# Designing a minibinder against an SRPBCC domain-containing protein from Ignavibacteria

Target sequence: MKITKPHRISRTYKQKIKAKPSLVFPLLCPNREVDWVNGWLPEEIISNSGLAELDCVFTTTNDKGKAFWIVTKYEPENFMLEIAKIVPDYYLSNIRISINDNQDNGSDLSVTYQLTSLSKNGNKKVDEFTEEYYKDFMEAWERELNYFLITGHKKEDK

Starting binder: EEFTPEELRRRRRFPDSSLNFSREELEAARADPDTPPERREQIENALRVLDGDIAGALAWYEENALPDVYDEAVEQLRALLARQ

Modelled complex:
């Protein structure tokens, strides 16, 4: 048994999305993100509804291997969800998203990623999760979601 | 067991947020050859609102509305019409 202090980072970004929370929240779903997130194609989604729900499990693969995801909080009535992402041998990420109305008949999305390292290689991944990297990542999400909301299709070249 | 393509298509229908976009954004999306036909109809209806034909836009929703997708747009248009 090994007990250590965490190598951990947390980053929060607020996005402005041009639709009301009730329209945005259902799009924050592994099955729906296929329609608007560039490069997003889960290998498997396990849920009773076929969509995001409490305990929904899904898997993705990238250059570094397979990631496992579980929805740990799902409150559509409050426009809140939390997801744990496990990248074996690297890190665990807790993802929190909440949505509030804004004064422009749109949504303010608060998106928090917290990464905890699981290894020396994971320490590198956590350190690479800089403020600038997170900002660029979240701005791409914001652009892609707003593009989908206006056009009804994905902008794959950006 | 797996979901059928029809079950997935129904669960993935596009939400209509057209009333949140400017005329310029809507016209650019209308001109985009990749814009799906259903989305193009929603955009045309939003342009009706911007042209001041709120009753016509509302009539389009009443004929084409899906209960869980269009209710907010219909509420917005009814509020606008009531203020005329």
């Amino acid at each position: 048994m090994k007990i250590t202090k965490p190598h951990r980072i947390s980053r929060t970004y607020k996005q402005k999305i041009k639709a009301k929370p009730s329209l945005v929240f259902p799009l924050l779903c592994p099955n729906r993100e296929v329609d608007w997130v560039n490069g997003w194609l889960p290998e498997e989604i396990i849920s009773n509804s076929g969509l995001a729900e409490l305990d929904c499990v899904f898997t993705t693969t990238n250059d570094k291997g397979k990631a496992f995801w579980i929805v740990t909080k799902y409150e559509p009535e409050n426009f809140m969800l939390e997801i744990a992402k496990i990248v074996p041998d690297y890190y665990l990420s807790n993802i929190r998203i909440s949505i509030n109305d804004n004064q422009d008949n749109g949504s303010d999305l608060s998106v928090t990623y917290q990464l905890t390292s699981l290894s020396k290689n994971g320490n590198k991944k956590v350190d690479e999760f800089t403020e600038e990297y997170y900002k660029d990542f979240m701005e791409a999400w914001e652009r892609e979601l707003n593009y989908f909301l206006i056009t009804g299709h994905k902008k794959e070249d950006k | 067991e797996e979901f059928t393509p029809e079950e997935l298509r129904r669960r993935r229908r596009f939400p209509d947020s057209s009333l949140n976009f400017s005329r310029e954004e809507l016209e650019a999306a209308r001109a985009d050859p990749d814009t799906p036909p259903e989305r193009r109809e929603q955009i045309e209806n939003a342009l009706r609102v911007l042209d001041g034909d709120i009753a016509g836009a509302l009539a389009w929703y009443e004929e084409n509305a899906l209960p869980d997708v269009y209710d907010e747009a219909v509420e917005q248009l009814r509020a606008l019409l009531a203020r005329q």

Every structure and every effect on binding described here is a computational prediction rather than a measurement.

## The outer contacts

The first step is Arg11Leu + Asp34Arg + Glu72Asp. In the binder's first helix, Arg11 hydrogen-bonds to the backbone of target Ser49 and rests against Leu51. Asp34, in a loop, touches target His153, while Glu72, in the fifth helix, lies against target Lys20 and hydrogen-bonds to Ser22.

Relative to the start, the trio is likely to benefit binding, and it becomes the working design. Leu11 settles against target Gly50 and Leu51, Arg34 adds a hydrogen bond to target Tyr147, and Asp72 keeps the bond to Ser22. Greasy packing at position 11 and longer reach at 34 are both plausible gains, but neither is tested alone.

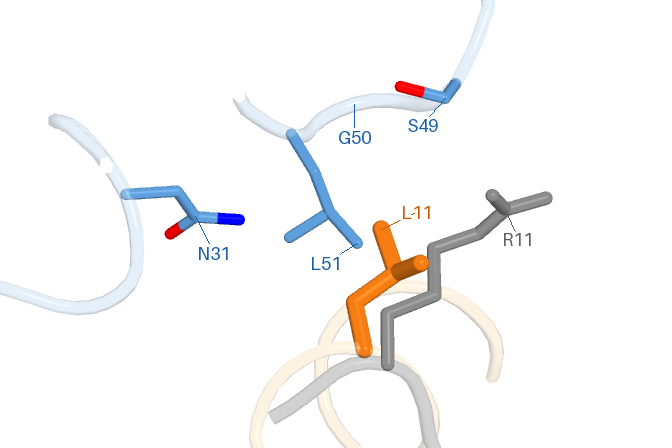
Arg11Leu beside target Asn31, Ser49, Gly50 and Leu51, with the old side chain in gray, the new one in orange and target residues in blue. Throughout, dashed lines are the polar contacts of just the one model drawn; the text goes by what most predictions agree on, which may be fewer bonds.

## The loops at the interface

Next comes Asp16Ala + Phe21Tyr + Val69Ile, all in binder loops. Asp16 grazes target Leu23, Phe21 nestles against target Lys18, Leu149 and Ile150, and Val69 makes no lasting contact.

If these go in, binding is predicted to weaken, so they are dropped. Tyr21 keeps the packing and adds a hydrogen bond to the backbone of target Lys18, but binder Ser17 and Asp72 lose their bonds to target Leu149 and Ser22. Making room for the hydroxyl may shift the loop, though the other mutations could also be responsible.

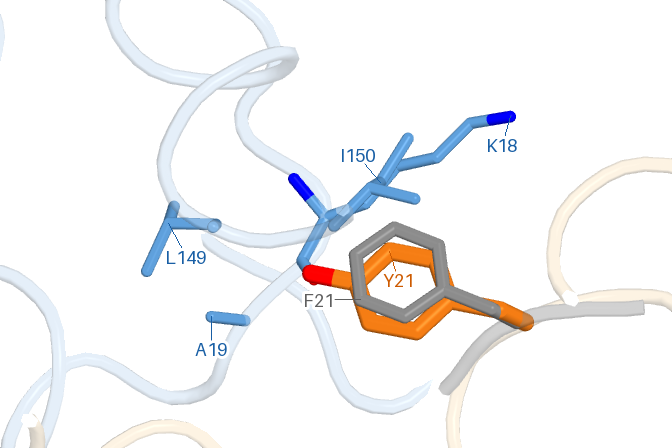
Phe21Tyr with target Lys18, Ala19, Leu149 and Ile150.

Asp32Val changes a binder loop residue that hydrogen-bonds to target His153. Once it is in the sequence, predicted affinity is much lower, and Asp32 stays. Valine touches the histidine but cannot hydrogen-bond through its side chain. Binder Arg34 also loses its bond to target Tyr147, pairing with Glu156 instead. This spot appears to need a polar partner.

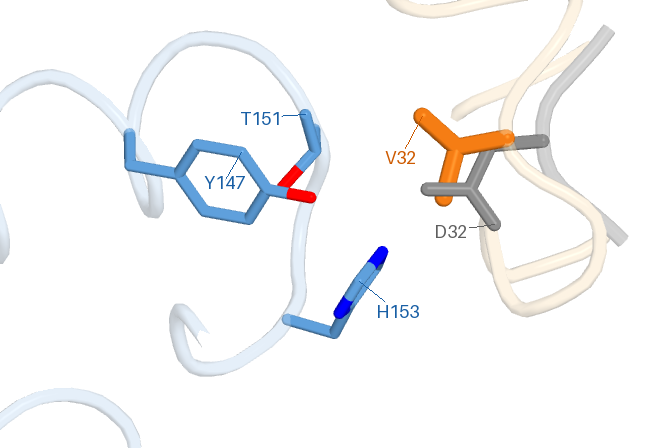
Asp32Val with target Tyr147, Thr151 and His153.

## In and around the third helix

Val49Ala + Ala73Ile alters the binder's third and fifth helices, where neither residue has a steady hold on the target. The pair is likely to help binding and joins the working design.

The new side chains make no steady contact either, but other binder residues adjust. Ser17 moves its hydrogen bond from the backbone of target Leu149 to that of Lys18, Asn20 moves one from Lys18 to Asp104, and Ala29 regains contact with target Ile150. Repacking within the binder may be the cause.

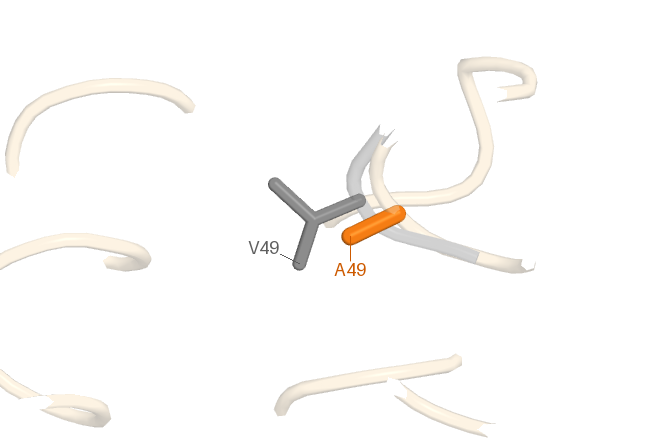
Val49Ala, with no target residue close enough to be drawn.

Arg39Ile, in the binder's third helix, replaces a residue that hydrogen-bonds to the backbone of target Ile150 and lies along Thr151 and Gly152. With this mutation, binding is expected to weaken, and it is set aside.

Isoleucine keeps the packing but loses the bond. A target helix ends here, and the last turn of a helix leaves carbonyl oxygens exposed. Arginine can probably satisfy these in a way a hydrocarbon cannot.

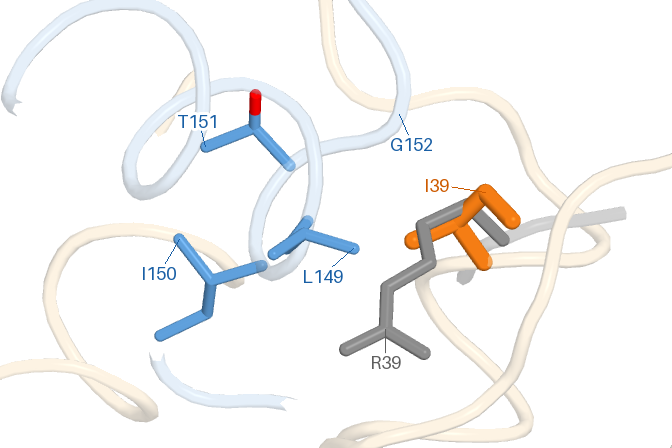
Arg39Ile with target Leu149, Ile150, Thr151 and Gly152.

In the same binder helix, Asn45Gln lengthens a side chain with no regular target contact. Predicted affinity comes out higher, and the mutation is kept. Gln45 also stays clear of the target, so the contacts do not explain the gain. Glutamine generally suits helices better than asparagine, which might steady the fold.

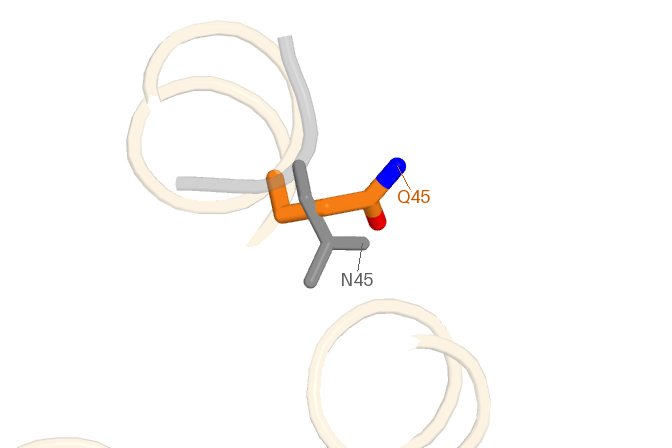
Asn45Gln, with no target residue near enough to show.

## Around target Lys20 and Leu23

Asp72Trp replaces a small, acidic binder residue that now sits against target Lys20 and Leu23. It is likely to be strongly detrimental to binding and is not carried forward.

Tryptophan touches the same residues, but binder Ser17 and Asn20 lose their hydrogen bonds to the backbone of target Lys18 and Asp104. The bulky ring may nudge that loop out of place, and it also removes a negative charge beside a lysine.

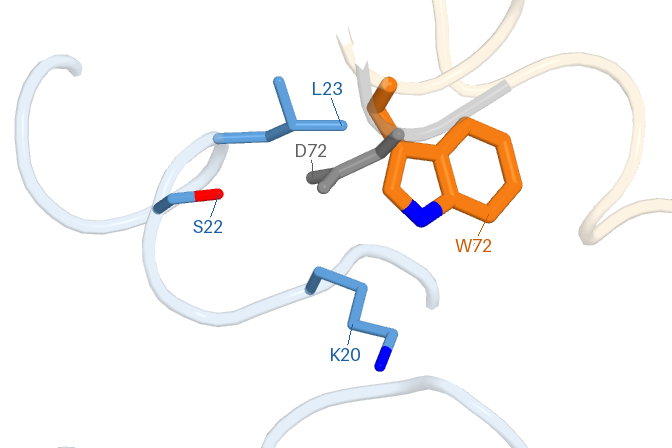
Asp72Trp with target Lys20, Ser22 and Leu23.

## The stretch from position 8 to 21

The next step is Arg12Phe + Arg13Glu + Phe21Asp. Binder Arg12 hydrogen-bonds to target Asn31 and forms a salt bridge with Asp35, the backbone of binder Arg13 bonds to target Arg32, and Phe21 occupies its patch on target Lys18, Leu149 and Ile150.

If all three are introduced, predicted binding weakens sharply, and the set is discarded. The binder can no longer be placed on the target with any confidence, so new contacts cannot be read. Losing a salt bridge and putting a charge against greasy residues could each be costly.

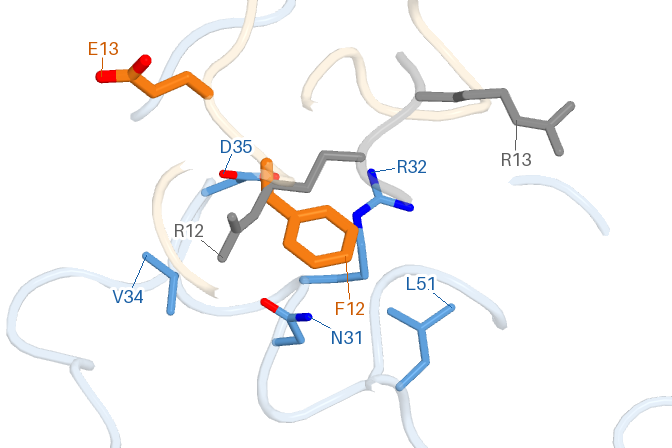
Arg12Phe + Arg13Glu with target Asn31, Arg32, Val34, Asp35 and Leu51.

Phe21Leu changes only the binder ring lying on target Lys18, Leu149 and Ile150. With leucine in place, computed affinity is far lower, so Phe21 remains. Leucine still reaches Lys18 and Ile150 but misses Leu149, and neighboring binder Asn20 loses contacts too. Being hydrophobic seems insufficient here, and the ring's size and flat shape probably matter.

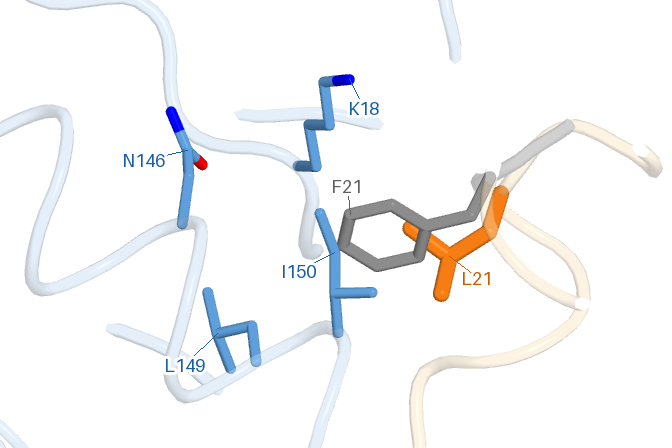
Phe21Leu with target Lys18, Asn146, Leu149 and Ile150.

Leu8Ser, in the binder's first helix, shrinks a residue that only brushes target Asn31. It is likely neutral for binding, and the working design keeps Leu8. Serine makes no steady contact, while binder Arg12 leans onto target Asn31 and Arg32. The leucine's glancing touch apparently contributes little.

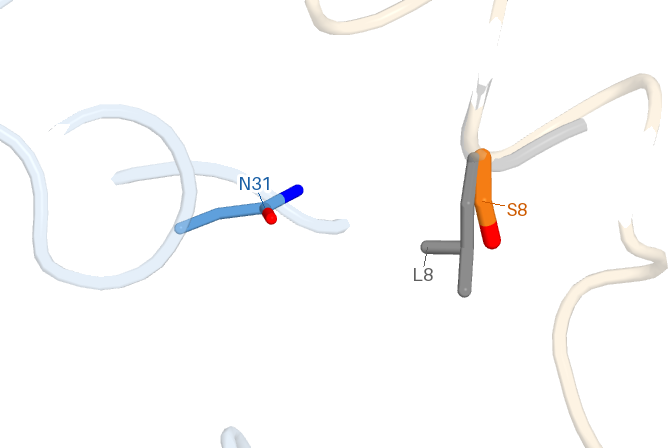
Leu8Ser with target Asn31.

## The patches near target His153 and Lys20

Asp32Tyr + Asp72Ile replaces the binder aspartate bonded to target His153 and the one resting on target Lys20 and Leu23. If the pair goes in, binding is predicted to weaken, so both aspartates stay.

Tyr32 lies against the histidine without a hydrogen bond, and Ile72 touches the same residues as before. The lost bond echoes Asp32Val and the lost charge echoes Asp72Trp, although the drop is smaller than in either and cannot be divided between the two.

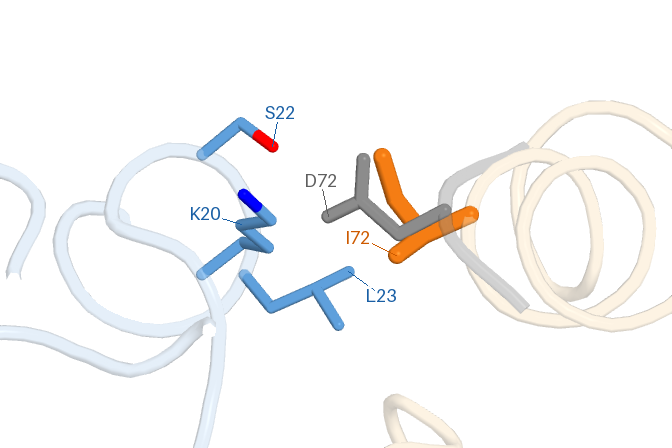
Asp72Ile with target Lys20, Ser22 and Leu23.

Phe21Ser + Arg34Lys again changes the binder ring on target Lys18, Leu149 and Ile150. It also changes Arg34, which hydrogen-bonds to target Tyr147, touches His153 and forms a salt bridge with Glu156. Once both are in, expected affinity is much lower, and neither is kept.

Ser21 scarcely reaches target Ile150, and Lys34 retains only the His153 contact. Given Phe21Leu, losing the ring could be enough to explain this, so the cost of the lysine is uncertain.

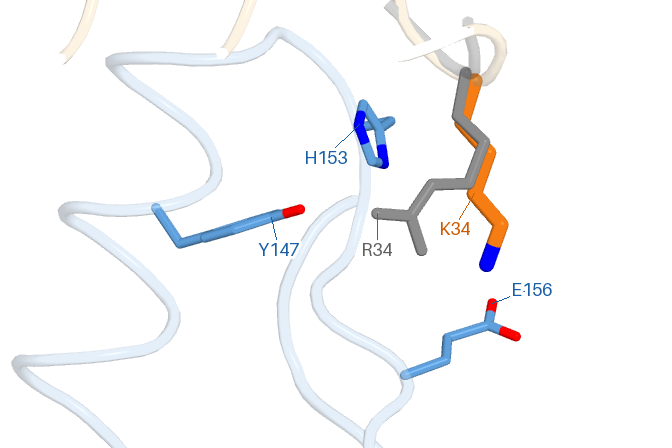
Arg34Lys with target Tyr147, His153 and Glu156.

## Around target Arg32 and residues 148 to 153

Phe14Asn + Val69Ser makes two binder loop residues polar. Phe14 rests on target Phe148 and Gly152, while Val69 has no steady target contact. The pair is likely to improve binding and enters the working design.

Asn14 still touches Phe148 and gains a hydrogen bond to target Arg32, whose side chain is a natural partner for an amide oxygen. That bond may be the gain, but Ser69, though still without a steady contact, could help indirectly.

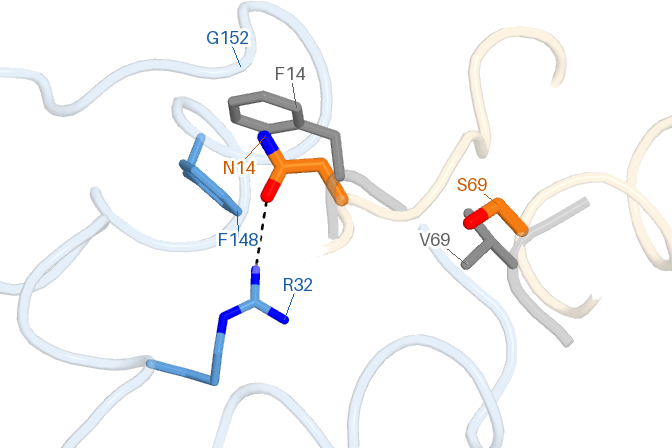
Phe14Asn + Val69Ser with target Arg32, Phe148 and Gly152.

In Asp16Ile + Ala29Thr, the binder's Asp16 skims target Leu23, and Ala29, in its second helix, sits against target Ile150. If these are introduced, modelled binding weakens greatly, and they are left out.

Ile16 still only skims Leu23, and Thr29 extends to target Thr151. Meanwhile binder Arg12, Ser17 and Asp32 lose hydrogen bonds to target Asn31, Lys18 and His153, respectively. Threonine may crowd a close fit, or Asp16 may help shape its loop.

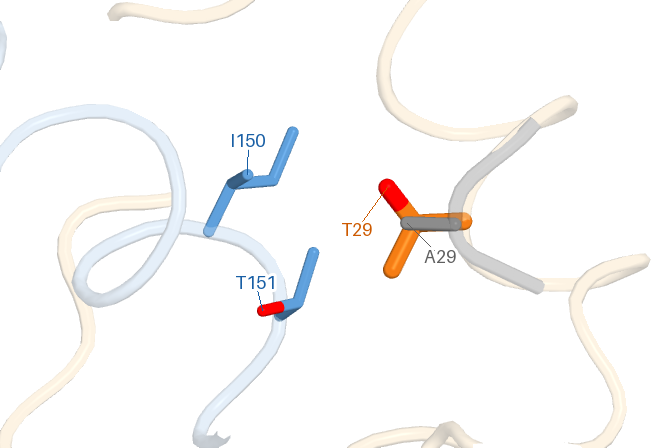
Ala29Thr with target Ile150 and Thr151.

Leu11Phe + Arg13Gln + Thr35Ser changes the binder leucine on target Gly50 and Leu51, the arginine whose backbone bonds to target Arg32, and a loop threonine that grazes target Thr151 and His153. With these in the sequence, predicted affinity is lower, and the working design stands.

The new residues keep those contacts, and Phe11 adds a backbone bond to target Arg32. However, binder Arg12 now sits close to that arginine, and binder Arg39 slips off target Gly152. Repulsion between the positive charges may contribute, though no single mutation can be blamed.

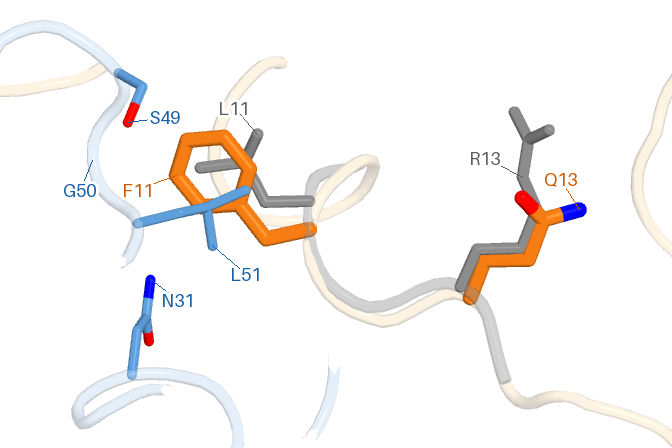
Leu11Phe + Arg13Gln with target Asn31, Ser49, Gly50 and Leu51.

## The whole interface

The best design carries Arg11Leu + Phe14Asn + Asp34Arg + Asn45Gln + Val49Ala + Val69Ser + Glu72Asp + Ala73Ile. It is predicted to bind far better than the start, and its interface is modelled with confidence.

Final binder: EEFTPEELRRLRRNPDSSLNFSREELEAARADPRTPPERREQIEQALRALDGDIAGALAWYEENALPDSYDDIVEQLRALLARQ

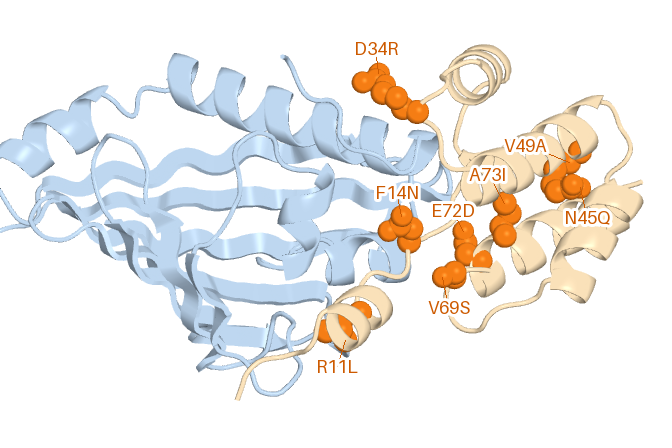
The final complex, with the target in pale blue, the binder in pale orange and side chains that differ from the start as orange spheres.

## What the target wants

Single mutations give the clearest guidance. The predictions favor phenylalanine at binder position 21, covering target Lys18, Leu149 and Ile150. They also favor Asp32 as a hydrogen-bond partner for target His153, Arg39 for the backbone near target Ile150, and a small acid at 72 beside target Lys20.

With less certainty, because these positions changed only in groups, they favor Leu11 against target Leu51, Arg12 paired with target Asp35, Asn14 reaching target Arg32, a small residue at 29 against target Ile150, and Arg34 bonded to target Tyr147. Changes away from the interface, such as Asn45Gln, can also raise predicted affinity.

The predictions argue against shrinking the ring at 21, adding bulk at 72, and trading the hydrogen bonds at 32 and 39 for hydrophobic contact alone.